Shaping a minibinder against ribosomal protein uL24

An arginine in a loop of the target forms the focus of this site, where three separate backbone groups of the starting binder meet it in hydrogen bonds. The target is the large ribosomal subunit protein uL24 from the Asgard group, and the binder is a three-helix miniprotein of 63 residues.

Target sequence: MTKRPSSKSPRKQRRRIYKDPVHAHKNMLRCRLDEDLREEYGVRSMVVRKGDLVRIVRGQFRDTEAKVTRVDYSRIRVYVDAATTTKADGKEAPVPLHPSNLMIVKLELDDDRKRILERRMAEPLEVE

Starting binder sequence: PEETKEEREYREMAEDEQPEFEERLEENGIEPSEELYEKFREYMISRPELDVLEIIMEIIAEQ

Predicted complex (target, then binder):
């Protein structure tokens, strides 16, 4: 939803401005965490990043695990190494995936992610 | 009525994607309703071969 024609409603147009596409696109790149990760870190979802291992849970590649190779924030597309199609000339091309159809099964940890997770793990969590 | 693990995950995905569904409904001039939310959840479980956006657009096309 990058550049859209003006709608009839000025209030809807202002709300879209407040929801800057860059910020909204990052939230739209959230993928659900696998049950094991949810239990480990106490969070249900995280913005997907290059290097994450994801399972494709819907669509033509359903039940495939693959490593995220690229994230397109402007088009809300995730590319993974196992999701490809064969062109007529025999070459493989990556198939873009939407994060709503993915589940993170292993997080790529860097310093920023470790800090985010450590803050969430340091907060009191109700374990029942 | 035993919900499988896969069915639970798809229902939870539908709940998480409900704001996107609502936004797409508004973009197409369709007023959200509980009936449409139930259909969205139902299709998410029954149509695993379709991506989330495909489900949303199919529901919109049926309106």
């Amino acid at each position: 939803m990058t550049k859209r024609p003006s709608s009839k409603s000025p209030r809807k147009q202002r709300r879209r401005i407040y929801k800057d596409p860059v910020h909204a696109h990052k939230n739209m790149l959230r993928c659900r965490l696998d049950e094991d990760l949810r239990e480990e870190y106490g969070v249900r979802s995280m913005v997907v990043r290059k290097g994450d291992l994801v399972r494709i849970v819907r669509g033509q590649f359903r039940d495939t695990e693959a490593k995220v190779t690229r994230v397109d924030y402007s088009r809300i597309r995730v590319y993974v190494d196992a999701a490809t199609t064969t062109k007529a000339d025999g070459k493989e091309a990556p198939v873009p995936l939407h994060p709503s159809n993915l589940m993170i099964v292993k997080l790529e940890l860097d310093d920023d992610r470790k800090r985010i997770l450590e803050r969430r793990m340091a907060e009191p969590l109700e374990v029942e | 009525p035993e919900e499988t693990k896969e069915e639970r995950e798809y229902r939870e995905m539908a709940e998480d994607e409900q704001p996107e569904f609502e936004e797409r409904l508004e973009e197409n001039g369709i007023e959200p309703s509980e009936e449409l939310y139930e259909k969205f959840r139902e299709y998410m479980i029954s149509r695993p071969e379709l991506d989330v956006l495909e489900i949303i657009m199919e529901i919109i096309a049926e309106q």

All structures and changes in binding described here are computed predictions, with no measurement to confirm them.

The arginine is target R58, and its backbone partners are binder M44, R47 and L50. On binder helix 1, Y10 and M13 lie against target V57, while E9, E12 and D16 form salt bridges with target R32. Binder V52, at the start of helix 3, meets target S100 and N101. This design is the first running best.

1. The predicted change in binding for E58Q is an increase. This binder position, in helix 3, has no lasting contact with the target as either glutamate or glutamine. Elsewhere, binder E9 loses its salt bridge with target R32. Removing a negative charge may act indirectly, but the contacts do not explain the gain. E58Q is carried forward into the running best.

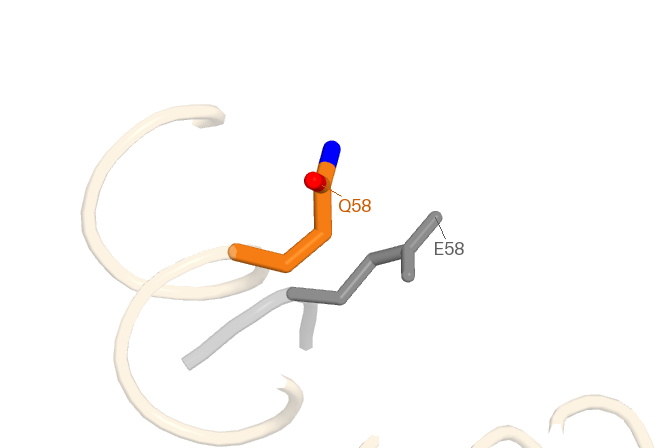
Binder replacement E58Q, with the old side chain gray and the new one orange; target residues, blue in the close-ups, are here too distant to be drawn. Each close-up shows one of several predicted models, with close polar atoms joined by dashes; a bond that most other predictions lack is treated as absent in the text.

2. Against the running best, R47N is predicted to make a poorer binder. Both residues hydrogen-bond to target R58 through the backbone of the binder loop, so no lost contact accounts for the result. The shorter asparagine may support the shape of the loop less well. R47 stays.

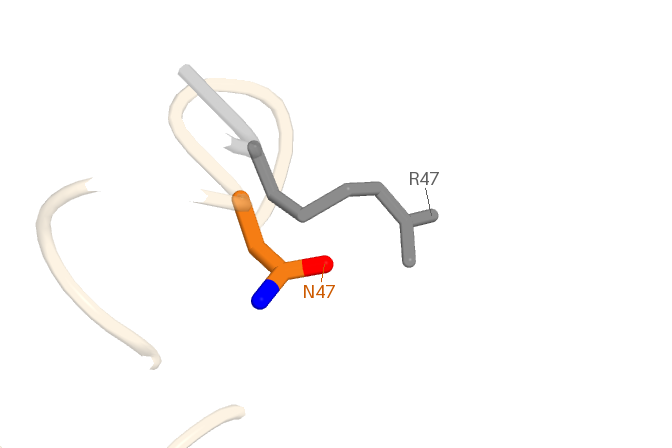
Binder replacement R47N, with no target residue near enough to be drawn.

3. Assuming the binder acquires Y10E and M44Q, the complex is expected to be far less stable. In the running best, binder Y10 hydrogen-bonds to the backbone of target V57 and lies against V57 and R58, while binder M44, in helix 2, also rests on R58. The variant cannot be placed reliably on the target. Two polar replacements probably strip nonpolar cover from the arginine, though their shares cannot be separated. Neither is kept.

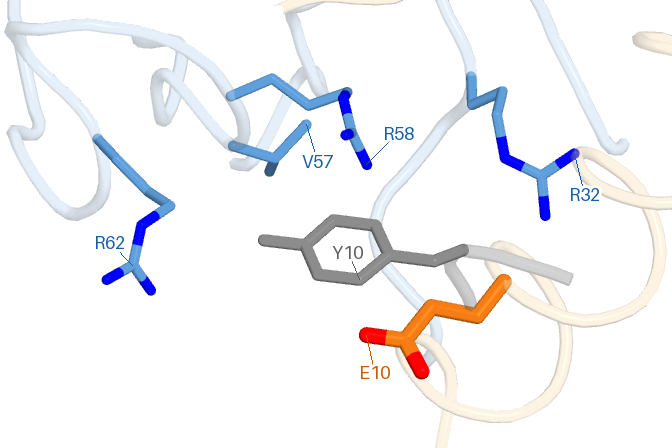
Binder replacement Y10E, with the variant laid onto the earlier design's pose beside target R32, V57, R58 and R62.

4. For Y10V, the computed change in binding is a large decrease. Valine keeps this helix 1 position hydrophobic, yet no dependable binding geometry emerges. Hydrophobicity alone therefore seems insufficient: valine lacks both the reach of the ring that covers target V57 and R58 and the hydroxyl that bonds to the V57 backbone. Y10 stays.

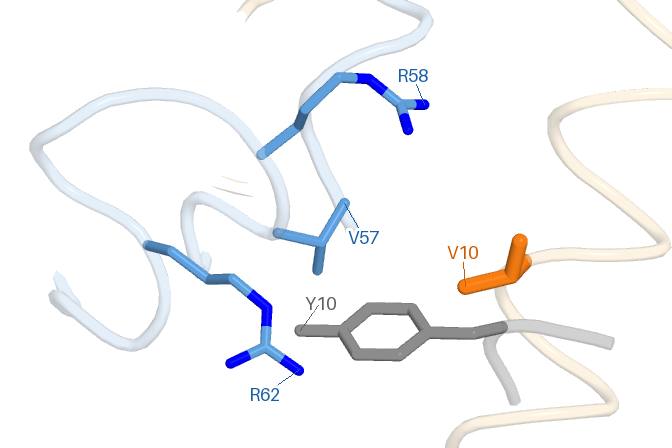
Binder replacement Y10V beside target V57, R58 and R62.

5. Compared with the running best, M44L is predicted to bind more weakly. The binder's methionine lays its side chain against target R58 and bonds to it through the backbone. With leucine, the placement of the binder becomes uncertain. Both side chains are nonpolar, which suggests that the flexible, unbranched shape of methionine fits the arginine better. The variant is set aside.

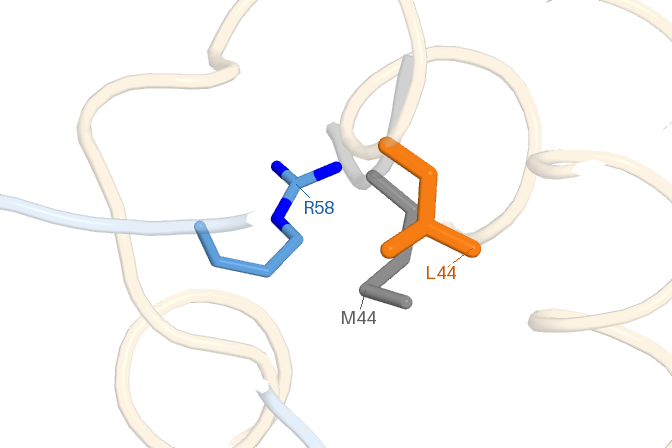
Binder replacement M44L beside target R58.

6. If the binder takes on Q18R and V52T, the modelled complex is less stable. Position 18, in helix 1, has no persistent target contact before or after. Threonine at binder position 52 keeps the backbone hydrogen bond to target N101 and adds another bond to it, but loses valine's packing against target S100. The new bond may not repay that loss, although Q18R could also contribute. Both are dropped.

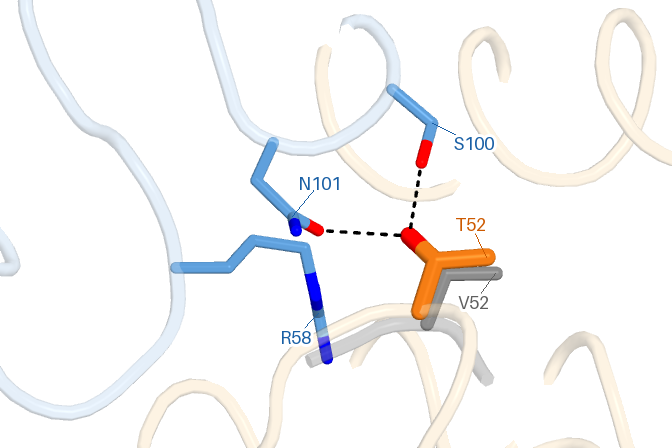
Binder replacement V52T beside target R58, S100 and N101.

7. The predicted effect of V52A is a large fall in binding. Alanine could in principle still make the backbone bond to target N101, but it lacks the two methyl groups with which valine reaches target S100, and the variant has no trustworthy docked position. Nonpolar bulk here appears to help seat helix 3. V52 stays.

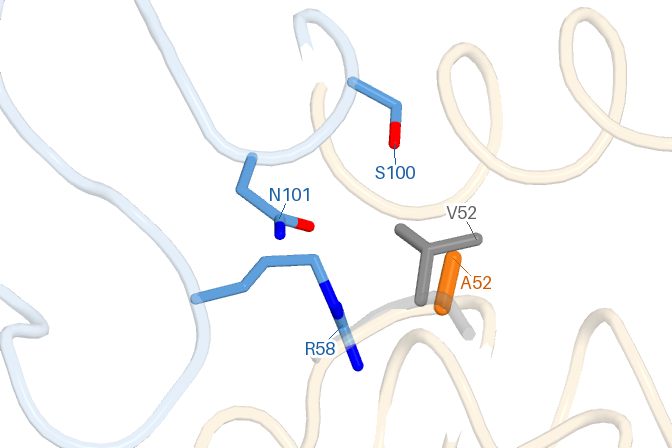
Binder replacement V52A beside target R58, S100 and N101.

8. Against the running best, R47M is predicted to leave binding about unchanged. The loop's backbone bond to target R58 persists, although binder Y10 no longer leans on that arginine. Since methionine is tolerated where asparagine is unfavorable, side-chain length seems to matter more than positive charge at binder position 47. The running best keeps R47.

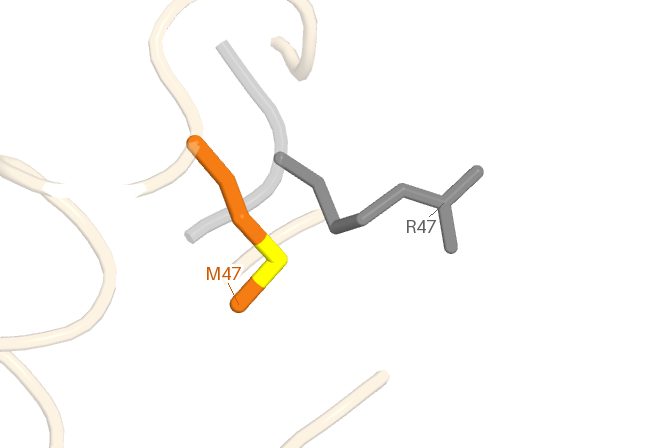
Binder replacement R47M, with no target residue close enough to show.

9. Should the binder acquire L50E, the complex is expected to be less stable. This loop residue bonds to target R58 through its backbone in both designs, so the contacts offer no direct explanation. Leucine may help hold the loop against the rest of the binder, a role poorly suited to a charged side chain. L50 stays.

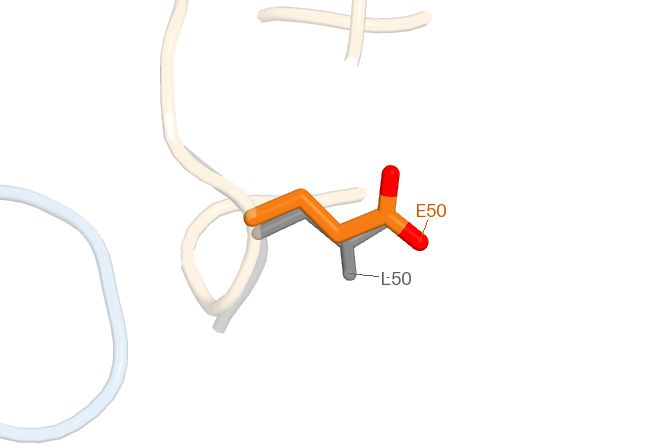
Binder replacement L50E, with no target residue within drawing range.

10. The computed change in binding for E49L is a large decrease. Glutamate in this binder loop only grazes target G59 and Q60, yet with leucine the complex has no well-defined arrangement. Such light contact does not explain so large a loss; one possibility is that a hydrophobic residue here favors a different loop shape. The replacement is discarded.

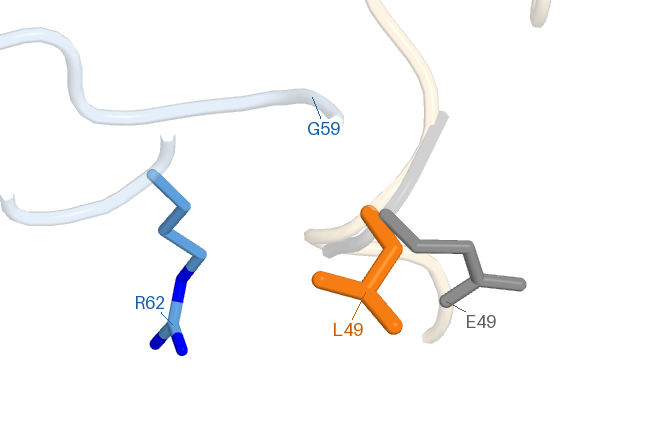
Binder replacement E49L beside target G59 and R62.

11. Relative to the running best, E17S with Y37S is predicted to give a poorer binder. Binder E17, in helix 1, rests against target S100, and the shorter serine loses that contact. Binder position 37, in helix 2, has no regular target partner in either form, but removing its ring might loosen the helical bundle. Either replacement could be responsible, and neither is retained.

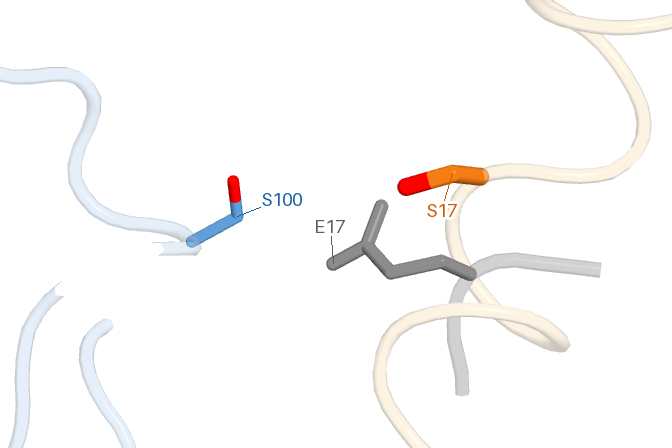
Binder replacement E17S beside target S100.

12. Assuming the binder acquires E12Q and L50E, the predicted complex is far less stable. Beforehand, binder E12 in helix 1 forms a salt bridge with target R32, and the backbone of binder L50 bonds to target R58. Afterward, the binder cannot be positioned with confidence. L50E alone costs less in variant 9, which suggests that neutralizing E12 adds a penalty of its own. The running best stands.

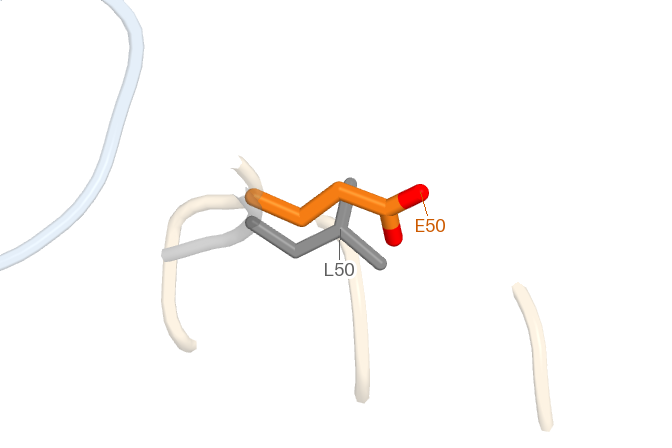
Binder replacement L50E in the variant that also carries E12Q, with no target residue near enough to appear.

13. For I55W, the predicted change in binding is a steep drop. Isoleucine in binder helix 3 makes only glancing contact with target R58, and the tryptophan variant finds no reliable fit. The large indole may crowd the arginine or the binder residues around it. A light contact need not mean there is room to fill. I55 stays.

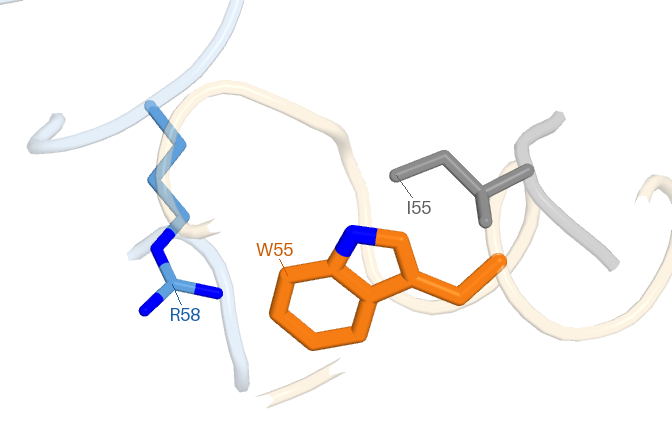
Binder replacement I55W beside target R58.

14. Against the running best, E17V is predicted to yield a weaker binder. Valine only brushes target S100, where glutamate packs against it, and the binder shifts on the target. Binder E9 regains its salt bridge with target R32, and binder E20 gains a hydrogen bond to target H98. However, binder R8 loses its salt bridge with target E35, and binder M13 comes away from target R58. The new polar contacts apparently fail to offset these losses, and the variant is dropped.

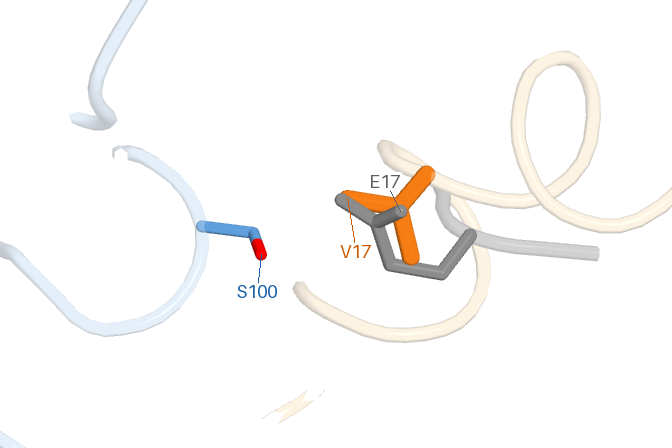
Binder replacement E17V beside target S100.

15. With Y10Q in the binder, the complex is expected to be less stable. Glutamine preserves the hydrogen bond to the backbone of target V57 and the packing on target R58, and adds a hydrogen bond to R58. Packing on V57 disappears, and binder E9 now lies near the like charge of target D34. The loss is milder than with valine, suggesting that reach and hydrogen bonding supply part of tyrosine's value and its ring supplies more. Y10 is retained.

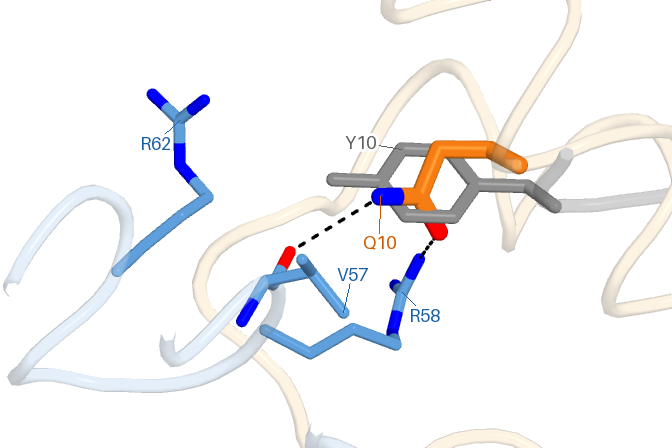
Binder replacement Y10Q beside target V57, R58 and R62.

16. The computed change in binding for E22D with E49D is a decrease. Each replacement preserves charge while removing one methylene group. Binder position 22 has no settled target contact either way, and position 49 goes from skimming target G59 and Q60 to skimming only G59. Aspartate may weaken helix 1 or alter the loop, but the small contact change settles nothing. Neither is kept.

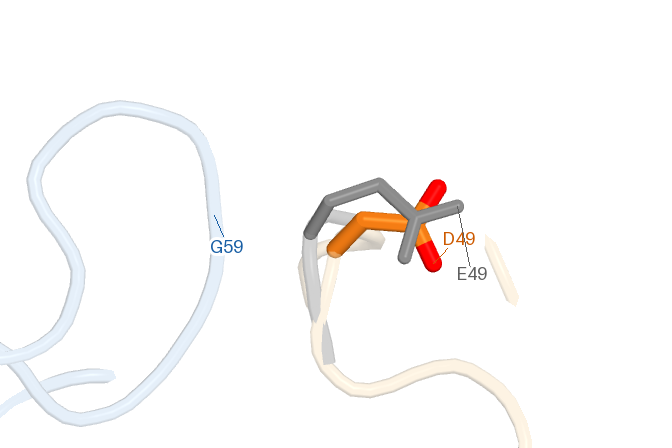
Binder replacement E49D beside target G59.

17. Against the running best, E9L is predicted to make a far better binder. In the running best, this helix 1 glutamate lacks its original salt bridge with target R32 and simply rests on target M103. Leucine packs against target R32, V57 and M103 together. Valine, methionine and the aliphatic stem of arginine plausibly form a nonpolar patch, which leucine can cover without the cost of burying a charge. E9L joins E58Q in the running best.

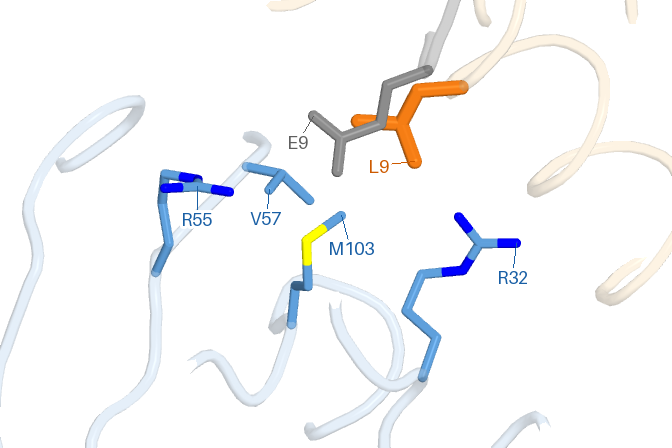
Binder replacement E9L beside target R32, R55, V57 and M103.

18. Assuming the binder acquires E17N and D51T, the complex is predicted to be more stable. Binder position 17 now makes only faint contact with target S100, as either glutamate or asparagine, and binder loop position 51 lies against target N101 before and after. The contacts thus leave the gain unexplained. Neutral side chains may suit these uncharged partners better, but neither replacement can be credited alone. Both are carried forward.

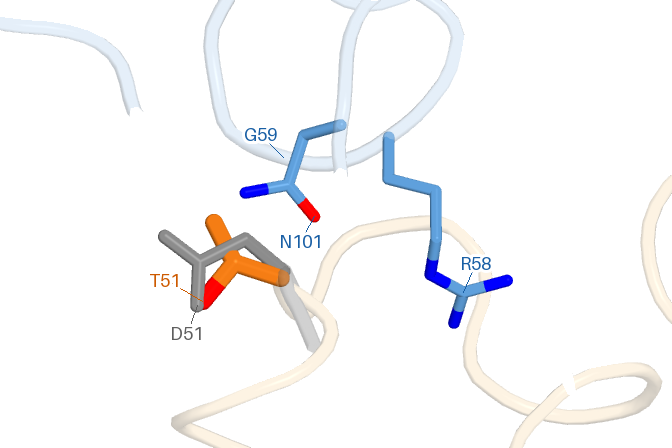
Binder replacement D51T beside target R58, G59 and N101.

The best design overall is variant 18, which carries E9L, E17N, D51T and E58Q. It is predicted to bind far better than the starting design, and its interface is modelled with confidence.

Final binder sequence: PEETKEERLYREMAEDNQPEFEERLEENGIEPSEELYEKFREYMISRPELTVLEIIMQIIAEQ

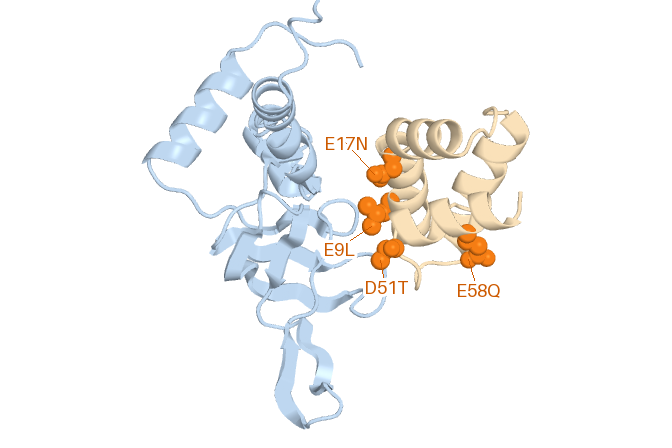
The whole final complex, with the target pale blue, the binder pale orange and the side chains that differ from the start shown as orange spheres.

The predictions favor a binder that surrounds target R58 and covers the nonpolar surface around target V57 and M103. On helix 1, this means leucine at position 9, methionine at 13, and tyrosine at 10 to combine packing with a hydrogen bond to the target backbone. Acidic residues fit where they find arginine partners: in the final design, binder E12 pairs with target R32, binder D16 with target R32 and R44, and binder E6 with target R62.

The backbones of binder residues 44, 47 and 50 hold target R58, and that of binder P48 bonds to target G59. Side chains still appear to matter in this stretch, where the predictions prefer methionine at 44, a long residue at 47, glutamate at 49 and leucine at 50. Facing target S100 and N101, they favor valine at binder position 52 and, as a pair, asparagine at 17 and threonine at 51. They argue against shrinking binder Y10 or V52, branching at 44, charge at 50, tryptophan at 55 and, probably, loss of the acid at 12.